# Side-chain changes in a nanobody against an importin N-terminal domain-containing protein

The target was an importin N-terminal domain-containing protein from Mesangiospermae.

Target sequence: MAANVDRDKQWLIECLTATLDTNRDVRSFAEAALHQASLQPGFAVALAGITANKELPLGLRQISLL

Starting nanobody, numbered sequentially along the chain: DVQLVESGGGLVQPGGSLRLSCAASGRTSSIKAMGWFRQAPGKEREFIGAIELRGGVTYYAVSEKGRFTISRDNSKNTLYLQMNSLRPEDTAVYYCAAGKSSFSILRPEGVDYWGQGTLVTVSS

Predicted complex (target, then binder):
């Protein structure tokens, strides 16, 4: 329950972080993973949780709004 | 604490096909991505492709031109590389790779575990 929510959020954070990587291929890989995830129910809610989390870097919170 | 064992390498004629396997064992729950690299004599280790294990998304090096396909058997912790239309320049040692990070595996320094390699020789 709580562990599942944390794992889903942590995976999304990992994806979003990778979209900021200096390596183009790392960014493209992460974008493909995010695209696939965006087709699943609950994606917007999970993303909103990242946007609202003041413990996360500002840049990460900003890209979660897209 | 993770072991990767490749198999399926060998001698094949140009135009032929091979399927490589990589069996993962040990503390495999820590692995978030798996992939394939190759290294021809005198060259740097070259990325082929990878799969991110949570979502199942694959990513391939542009140079592969659609001849190679990565797949996995979720129940057996086994990664496959299907290679078609093989050419002499595909001759190399092929390495299975695994990473604790989902997307850094595309670089050799982002790989946490390497297999021992399996030799593929494409020759008449």
């Amino acid at each position: 329950m709580a562990a599942n929510v944390d794992r889903d959020k942590q995976w999304l954070i990992e994806c979003l972080t990778a979209t900021l990587d200096t390596n183009r291929d790392v960014r493209s890989f992460a974008e493909a993973a995010l695209h696939q995830a965006s087709l699943q129910p609950g994606f917007a809610v999970a993303l909103a949780g990242i946007t609202a989390n003041k413990e996360l870097p500002l840049g990460l919170r900003q890209i979660s709004l897209l | 604490d993770v072991q990767l064992v490749e198999s399926g390498g060998g001698l094949v004629q140009p135009g032929g096909s091979l399927r490589l396997s990589c069996a993962a064992s040990g503390r495999t729950s820590s692995i978030k991505a798996m992939g394939w690299f190759r290294q021809a004599p005198g060259k740097e280790r070259e990325f082929i492709g990878a799969i991110e294990l949570r979502g199942g998304v694959t990513y391939y090096a542009v140079s592969e031109k659609g001849r190679f396909t990565i797949s996995r058997d979720n129940s057996k912790n086994t990664l496959y590389l299907q290679m078609n239309s093989l050419r002499p320049e595909d001759t190399a040692v092929y390495y299975c790779a695994a990473g604790k990070s989902s997307f850094s595996i595309l670089r050799p320094e982002g790989v946490d575990y390497w297999g021992q390699g399996t030799l593929v020789t494409v020759s008449s």

Every structure and effect reported here rests on computational prediction rather than measurement.

1. The first trial made the changes A50V and F103I in the starting nanobody, and the predicted effect was strongly negative. F103, in CDR3, had lain against the target's helical residues E14, C15, A18, F29, A30 and A33, while A50, in CDR2, also met target F29. The variant could not be placed reliably. Isoleucine may have covered this largely nonpolar patch less well than a ring, or valine may have crowded it. The starting design remained the current lead.

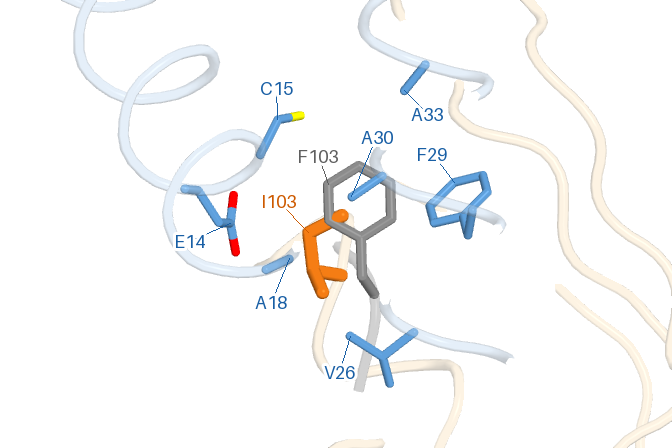
F103I is shown near target C15, A18, F29 and A33, with the old side chain gray, the new one orange and the target's residues blue. Dashes in these pictures mark polar contacts in a single prediction; the text goes by what most predictions agree on, which may be fewer bonds.

2. With E52W, G55L and F103A, computed binding went down. In the current lead's CDR2, E52 hydrogen-bonded to target W11 and rested against both W11 and F29, and G55 made a backbone hydrogen bond to target Q36. No dependable structure emerged, so the cost of adding bulk to CDR2 could not be separated from that of removing the F103 ring.

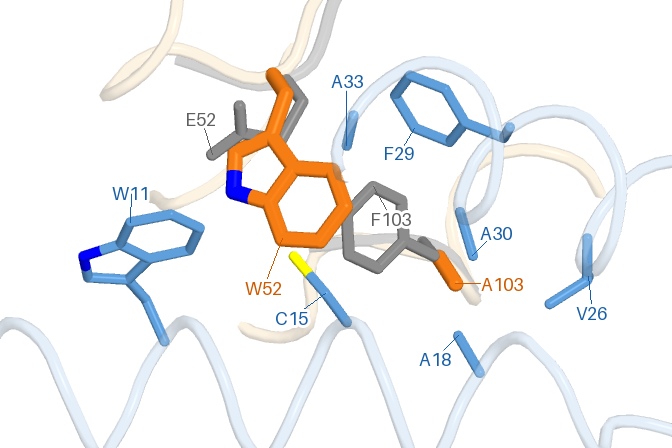
F103A and E52W are shown with target W11, C15, A18 and F29.

3. The pair E52S and F103R was predicted to diminish binding. Serine might not have reached target W11 as glutamate had, and arginine brought a charge to a position facing target C15, A18 and F29. Both explanations were inferences from the old contacts, since the new arrangement was uncertain.

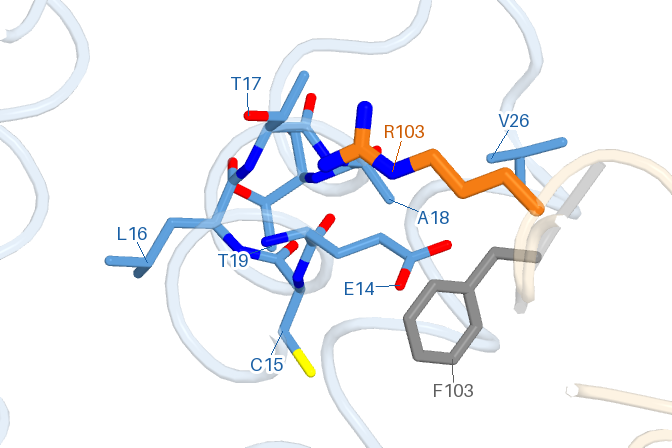
F103R is shown near target E14, C15, A18 and V26, with the variant laid onto the earlier design's pose.

4. The modelled interaction got weaker with A50W, S101H and L106M. In CDR3, S101 had only grazed target E14, whereas L106 lay against target D25 and F29. Because the binder's small A50 already reached F29, tryptophan there probably lacked room, although the variant's geometry was too doubtful to confirm this.

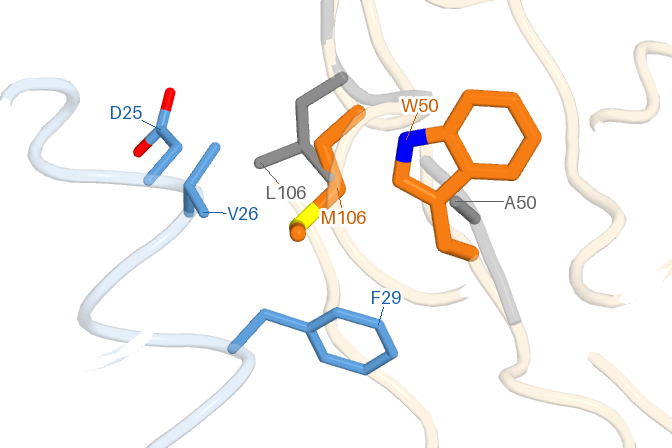
L106M and A50W appear beside target D25, V26 and F29.

5. Two CDR2 changes, V57K and Y59H, were predicted to be damaging. V57 had covered target F29, A32, A33 and Q36, and Y59 had lain along target D25, S28 and F29, hydrogen-bonding to D25. The new contacts were unresolved, but a charged chain and a smaller ring plausibly suited this helix face less well.

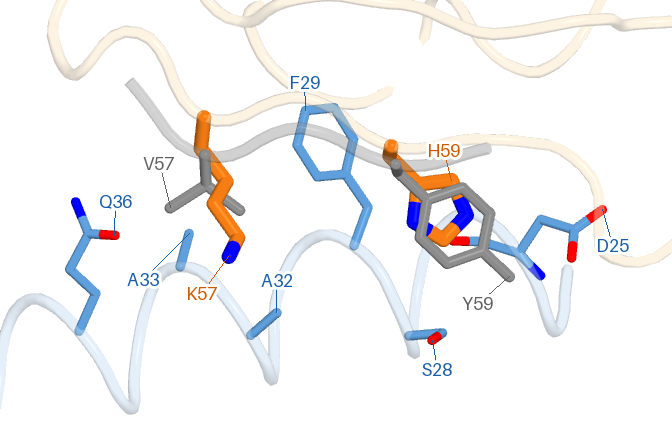
V57K and Y59H are shown with target D25, S28, F29, A32, A33 and Q36.

6. Combining A50I with V57M had a negative predicted effect. Both original side chains touched target F29, and both replacements were larger while remaining nonpolar. The result suggested that extra hydrophobic bulk was hard to fit here, though there was no trustworthy model to show a clash.

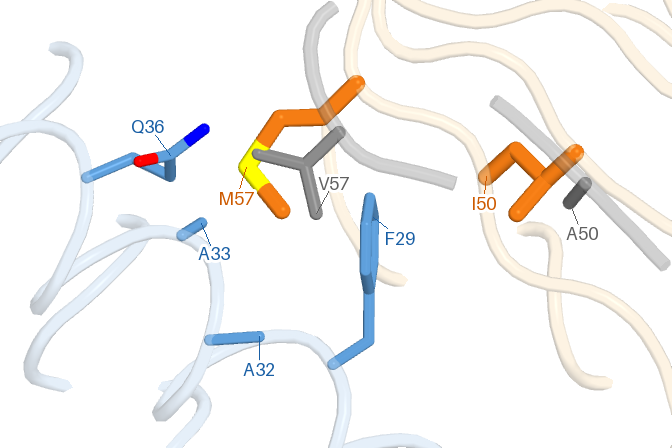
V57M and A50I appear with target F29, A32, A33 and Q36.

7. When R54K was paired with F103I, computed binding went down sharply. R54, in CDR2, had formed a salt bridge with target D8 and leaned on target W11. Lysine kept the charge but lacked arginine's flat end group. The binding mode was left open, yet a second large loss involving F103I cast suspicion on that change.

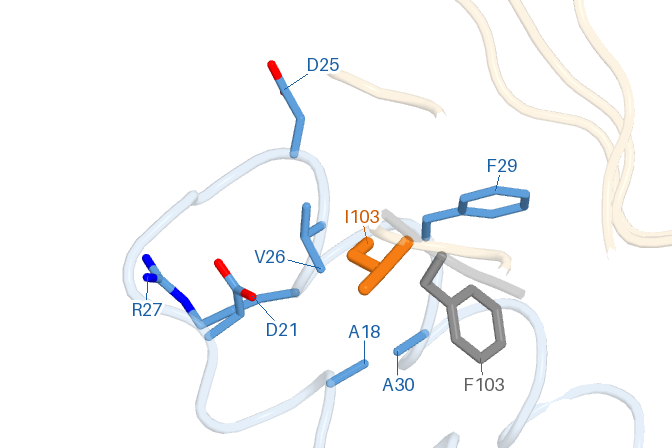
F103I is shown near target A18, V26, F29 and A30, with the variant superimposed on the earlier design's pose.

8. Together, E52D, S102G and F103V were predicted to be severely damaging. S102, in CDR3, had held target E14 through backbone and side-chain hydrogen bonds, and glycine could not supply the latter. Aspartate shortened the reach toward target W11, and valine replaced the binder's ring at 103. Without a credible structure, any of these could have been responsible.

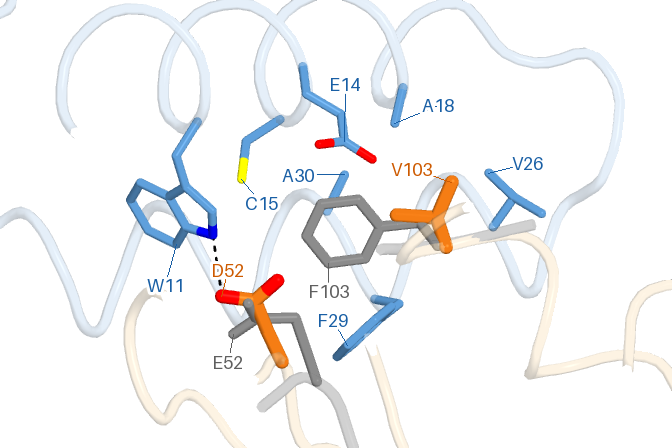
F103V and E52D are shown with target W11, E14, C15, A18 and F29.

9. After the changes A50L and R107W, the modelled interaction got much weaker. R107, in CDR3, had formed a salt bridge with D21 in a target loop, a pairing that neutral tryptophan could not reproduce. Leucine also added bulk where the binder met target F29. The variant's placement was too uncertain to distinguish these possible causes.

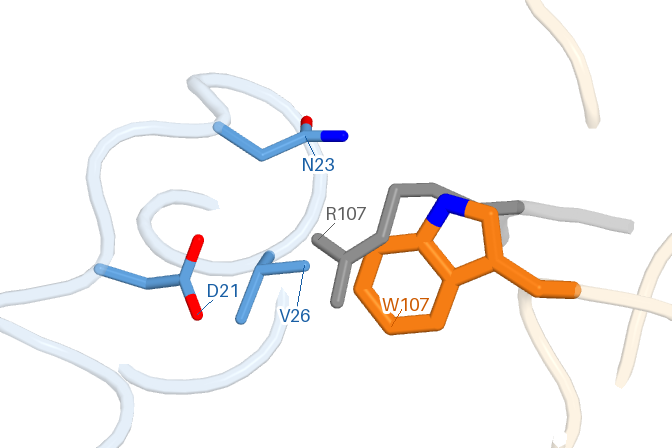
R107W appears beside target D21, N23 and V26.

10. The combination of A50I, R54I and F103M was predicted to diminish binding greatly. It removed the charge that had paired with target D8, enlarged the alanine beside target F29 and exchanged a rigid ring for a flexible chain. No new contacts could be assigned, but nonpolar character alone appeared insufficient at these positions.

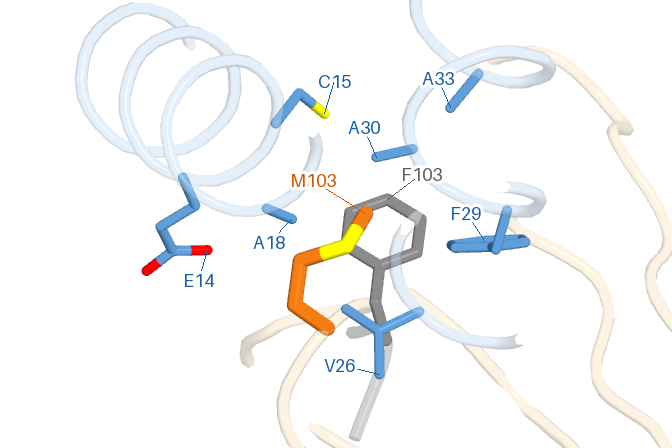
F103M is shown among target E14, C15, A18, F29, A30 and A33.

11. For K32S with V57Y, the predicted effect was negative. K32, in CDR1, had made a salt bridge with target E14, which serine could not retain. Tyrosine may also have been too large where valine had met target A32 and A33, although the complex was not modelled firmly enough to tell.

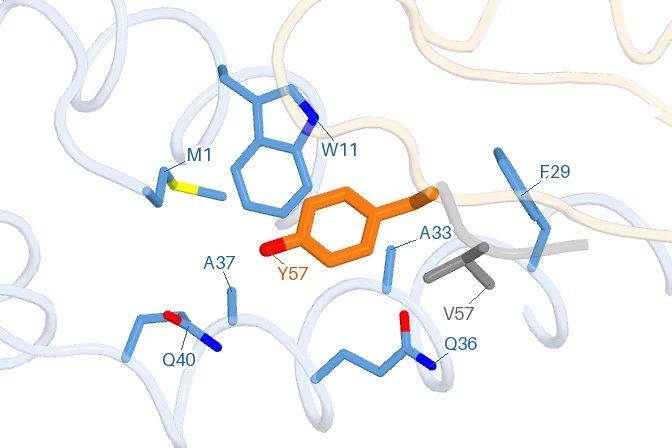
V57Y is shown with target W11, F29, A33, Q36, A37 and Q40.

12. Introducing E52R, Y59P and L106F sent computed binding far down. All three original residues had touched target F29. The changes reversed the charge beside target W11, removed the hydroxyl available to target D25 and enlarged binder position 106. Proline might also have distorted the backbone, but no reliable structure was available to check.

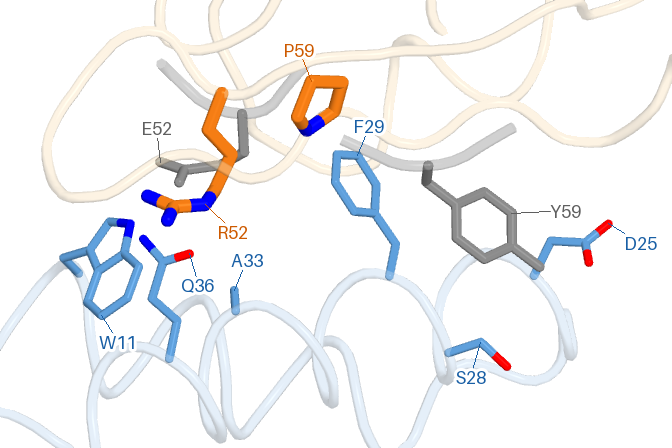
E52R and Y59P are shown near target W11, D25, S28 and F29, with the variant overlaid on the earlier design's pose.

13. The CDR3 changes L106A and R107K were predicted to boost binding greatly. A106 gave up leucine's contact with target F29, kept D25 and gained V26. K107 preserved the salt bridge to target D21 and also settled against N23 and V26. Elsewhere, the binder's framework residue F47 reached target D25, F103 reached target W11 and I105 reached target F29, while V57 and S102 lost their packing against target F29 and E14, respectively. Smaller side chains may have let the surfaces fit more closely, though neither change was tested alone. This variant became the current lead.

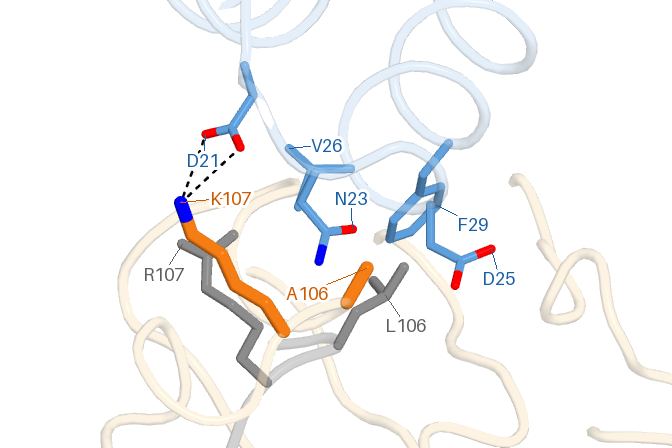
L106A and R107K appear with target D21, N23, D25, V26 and F29.

14. With E52I and the reversal A106L, the modelled interaction got weaker. I52 lay against target W11 and F29 but lost glutamate's hydrogen bond to W11. L106 regained target F29, as did V57, and S102 met target W11. However, the binder's F47 and I105 lost their contacts with target D25 and F29, and K107 lost its salt bridge to target D21. This partial undoing of the previous rearrangement suggested that alanine had enabled it, although the missing hydrogen bond could also have mattered. Neither change was kept.

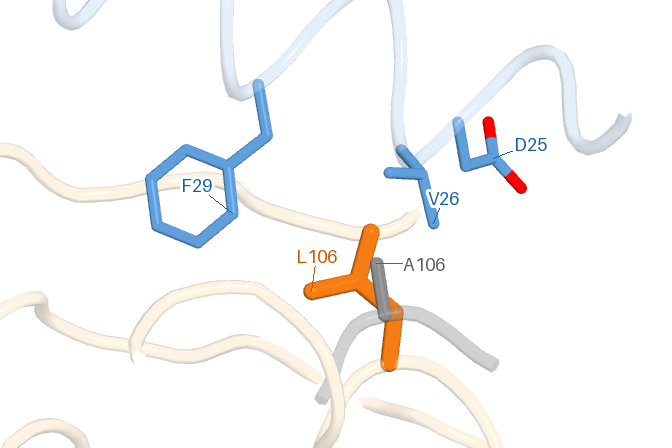
A106L is shown beside target D25, V26 and F29.

15. The set G55F, S101N and S104L was predicted to be advantageous. In CDR2, F55 traded glycine's backbone hydrogen bond with target Q36 for packing against target W11. The neighbouring R54 gained contact with target R7, while V57 left target A32. In CDR3, N101 still only skimmed target E14, and L104 scarcely reached target D21 and V26. The new pairing of aromatic rings was the likeliest explanation, but it was not isolated. All three changes were carried into the current lead.

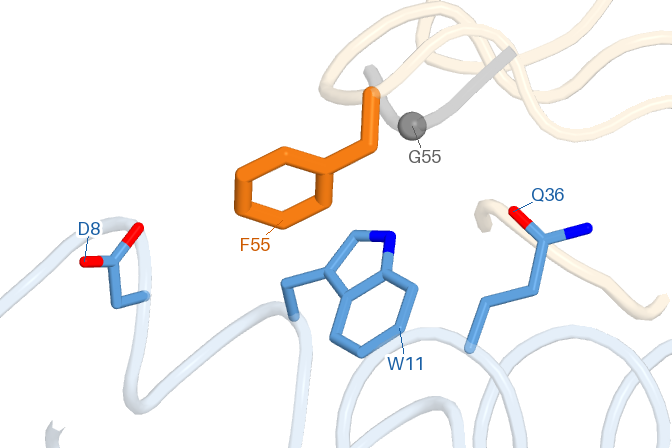
G55F is shown with target D8, W11 and Q36.

16. A trial of I51R, Y59W and F103H gave a strongly negative predicted effect. Binder position 51, in CDR2, stayed at the fringe of target F29. W59 lay against target S28, F29 and A32 but lost tyrosine's hydrogen bond and packing with D25. H103 kept most of phenylalanine's neighbours but left target E14, and S102 lost its hydrogen bonds to that residue. R54 also parted from target R7. New contacts from F55 to target A37 and Q40, and from V57 to target A32, did not compensate. The lost hydrogen bonds and a more polar ring in a nonpolar patch were plausible causes.

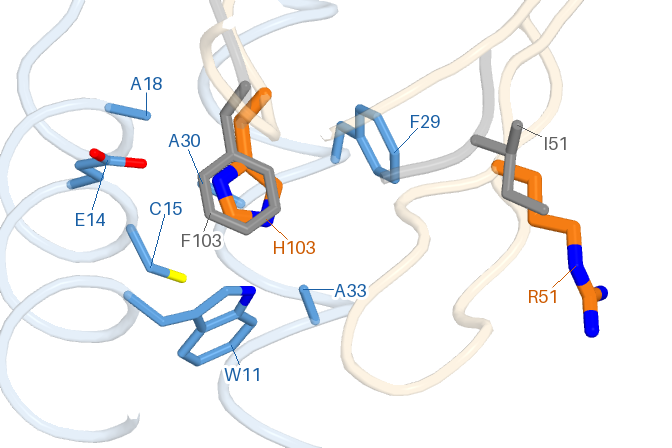
F103H and I51R appear with target W11, E14, C15, A18 and F29.

17. Computed binding went down steeply with E52K and S102K. The original side chains had hydrogen-bonded to target W11 and E14, respectively. Lysine could in principle have paired with E14, but it was much longer than serine, and the binder's K32 already offered that charge. The prediction did not settle how the variant would sit.

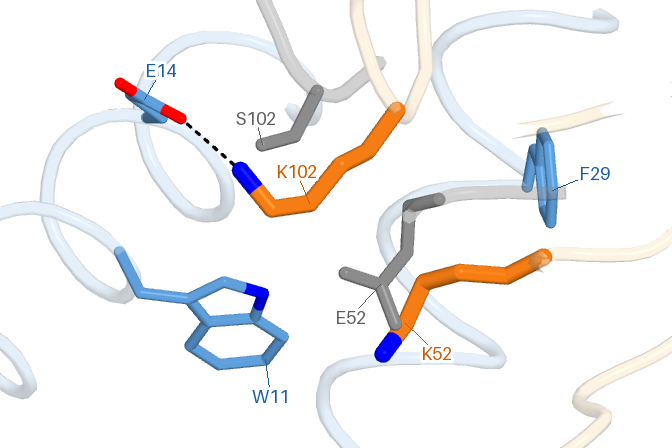
S102K and E52K are shown near target W11, E14 and F29.

18. The changes N101R and K107S were predicted to diminish binding. Despite its charge, R101 remained only marginally in contact with target E14. S107 still touched target N23 but lost the salt bridge to D21 and the packing against V26, which probably explained the decline. The current lead was retained.

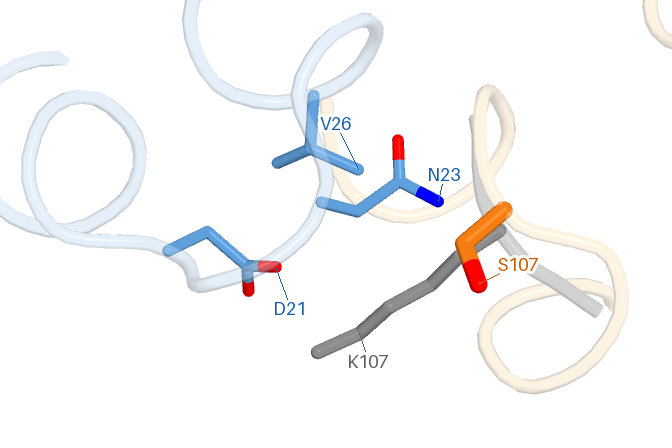
K107S appears beside target D21, N23 and V26.

The best design came from trial 15 and carried G55F, S101N, S104L, L106A and R107K. Its predicted binding was far stronger than that of the starting nanobody, and its interface was modelled with moderate confidence.

Final sequence: DVQLVESGGGLVQPGGSLRLSCAASGRTSSIKAMGWFRQAPGKEREFIGAIELRFGVTYYAVSEKGRFTISRDNSKNTLYLQMNSLRPEDTAVYYCAAGKNSFLIAKPEGVDYWGQGTLVTVSS

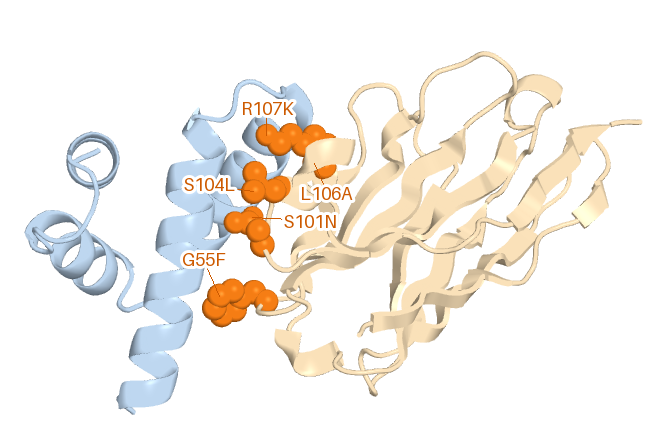
The whole final complex is shown with the target pale blue, the binder pale orange and the side chains that differ from the start as orange spheres.

The predictions favored a binder that covered the target's helical surface around W11 and F29 with aromatic side chains. The binder's F103 spanned the central nonpolar patch, Y59 combined packing with a hydrogen bond to target D25, and F55 lay against target W11. Every variant that replaced F103, Y59 or E52 fared worse, though always alongside other changes. Small side chains were favored nearby: alanine at binder positions 50 and 106, and valine at 57.

Around this core, the predictions favored polar partners of suitable charge and reach: binder K32 and S102 for target E14, E52 for target W11, R54 for target D8 despite the like charge of target R7 nearby, and K107 for target D21. Binder positions 101 and 104 made little contact and showed no clear preference. The predictions argued against enlarging positions 50, 57 or 106, putting an aliphatic or polar residue at 103, or giving up these side-chain hydrogen bonds and salt bridges for more hydrophobic surface.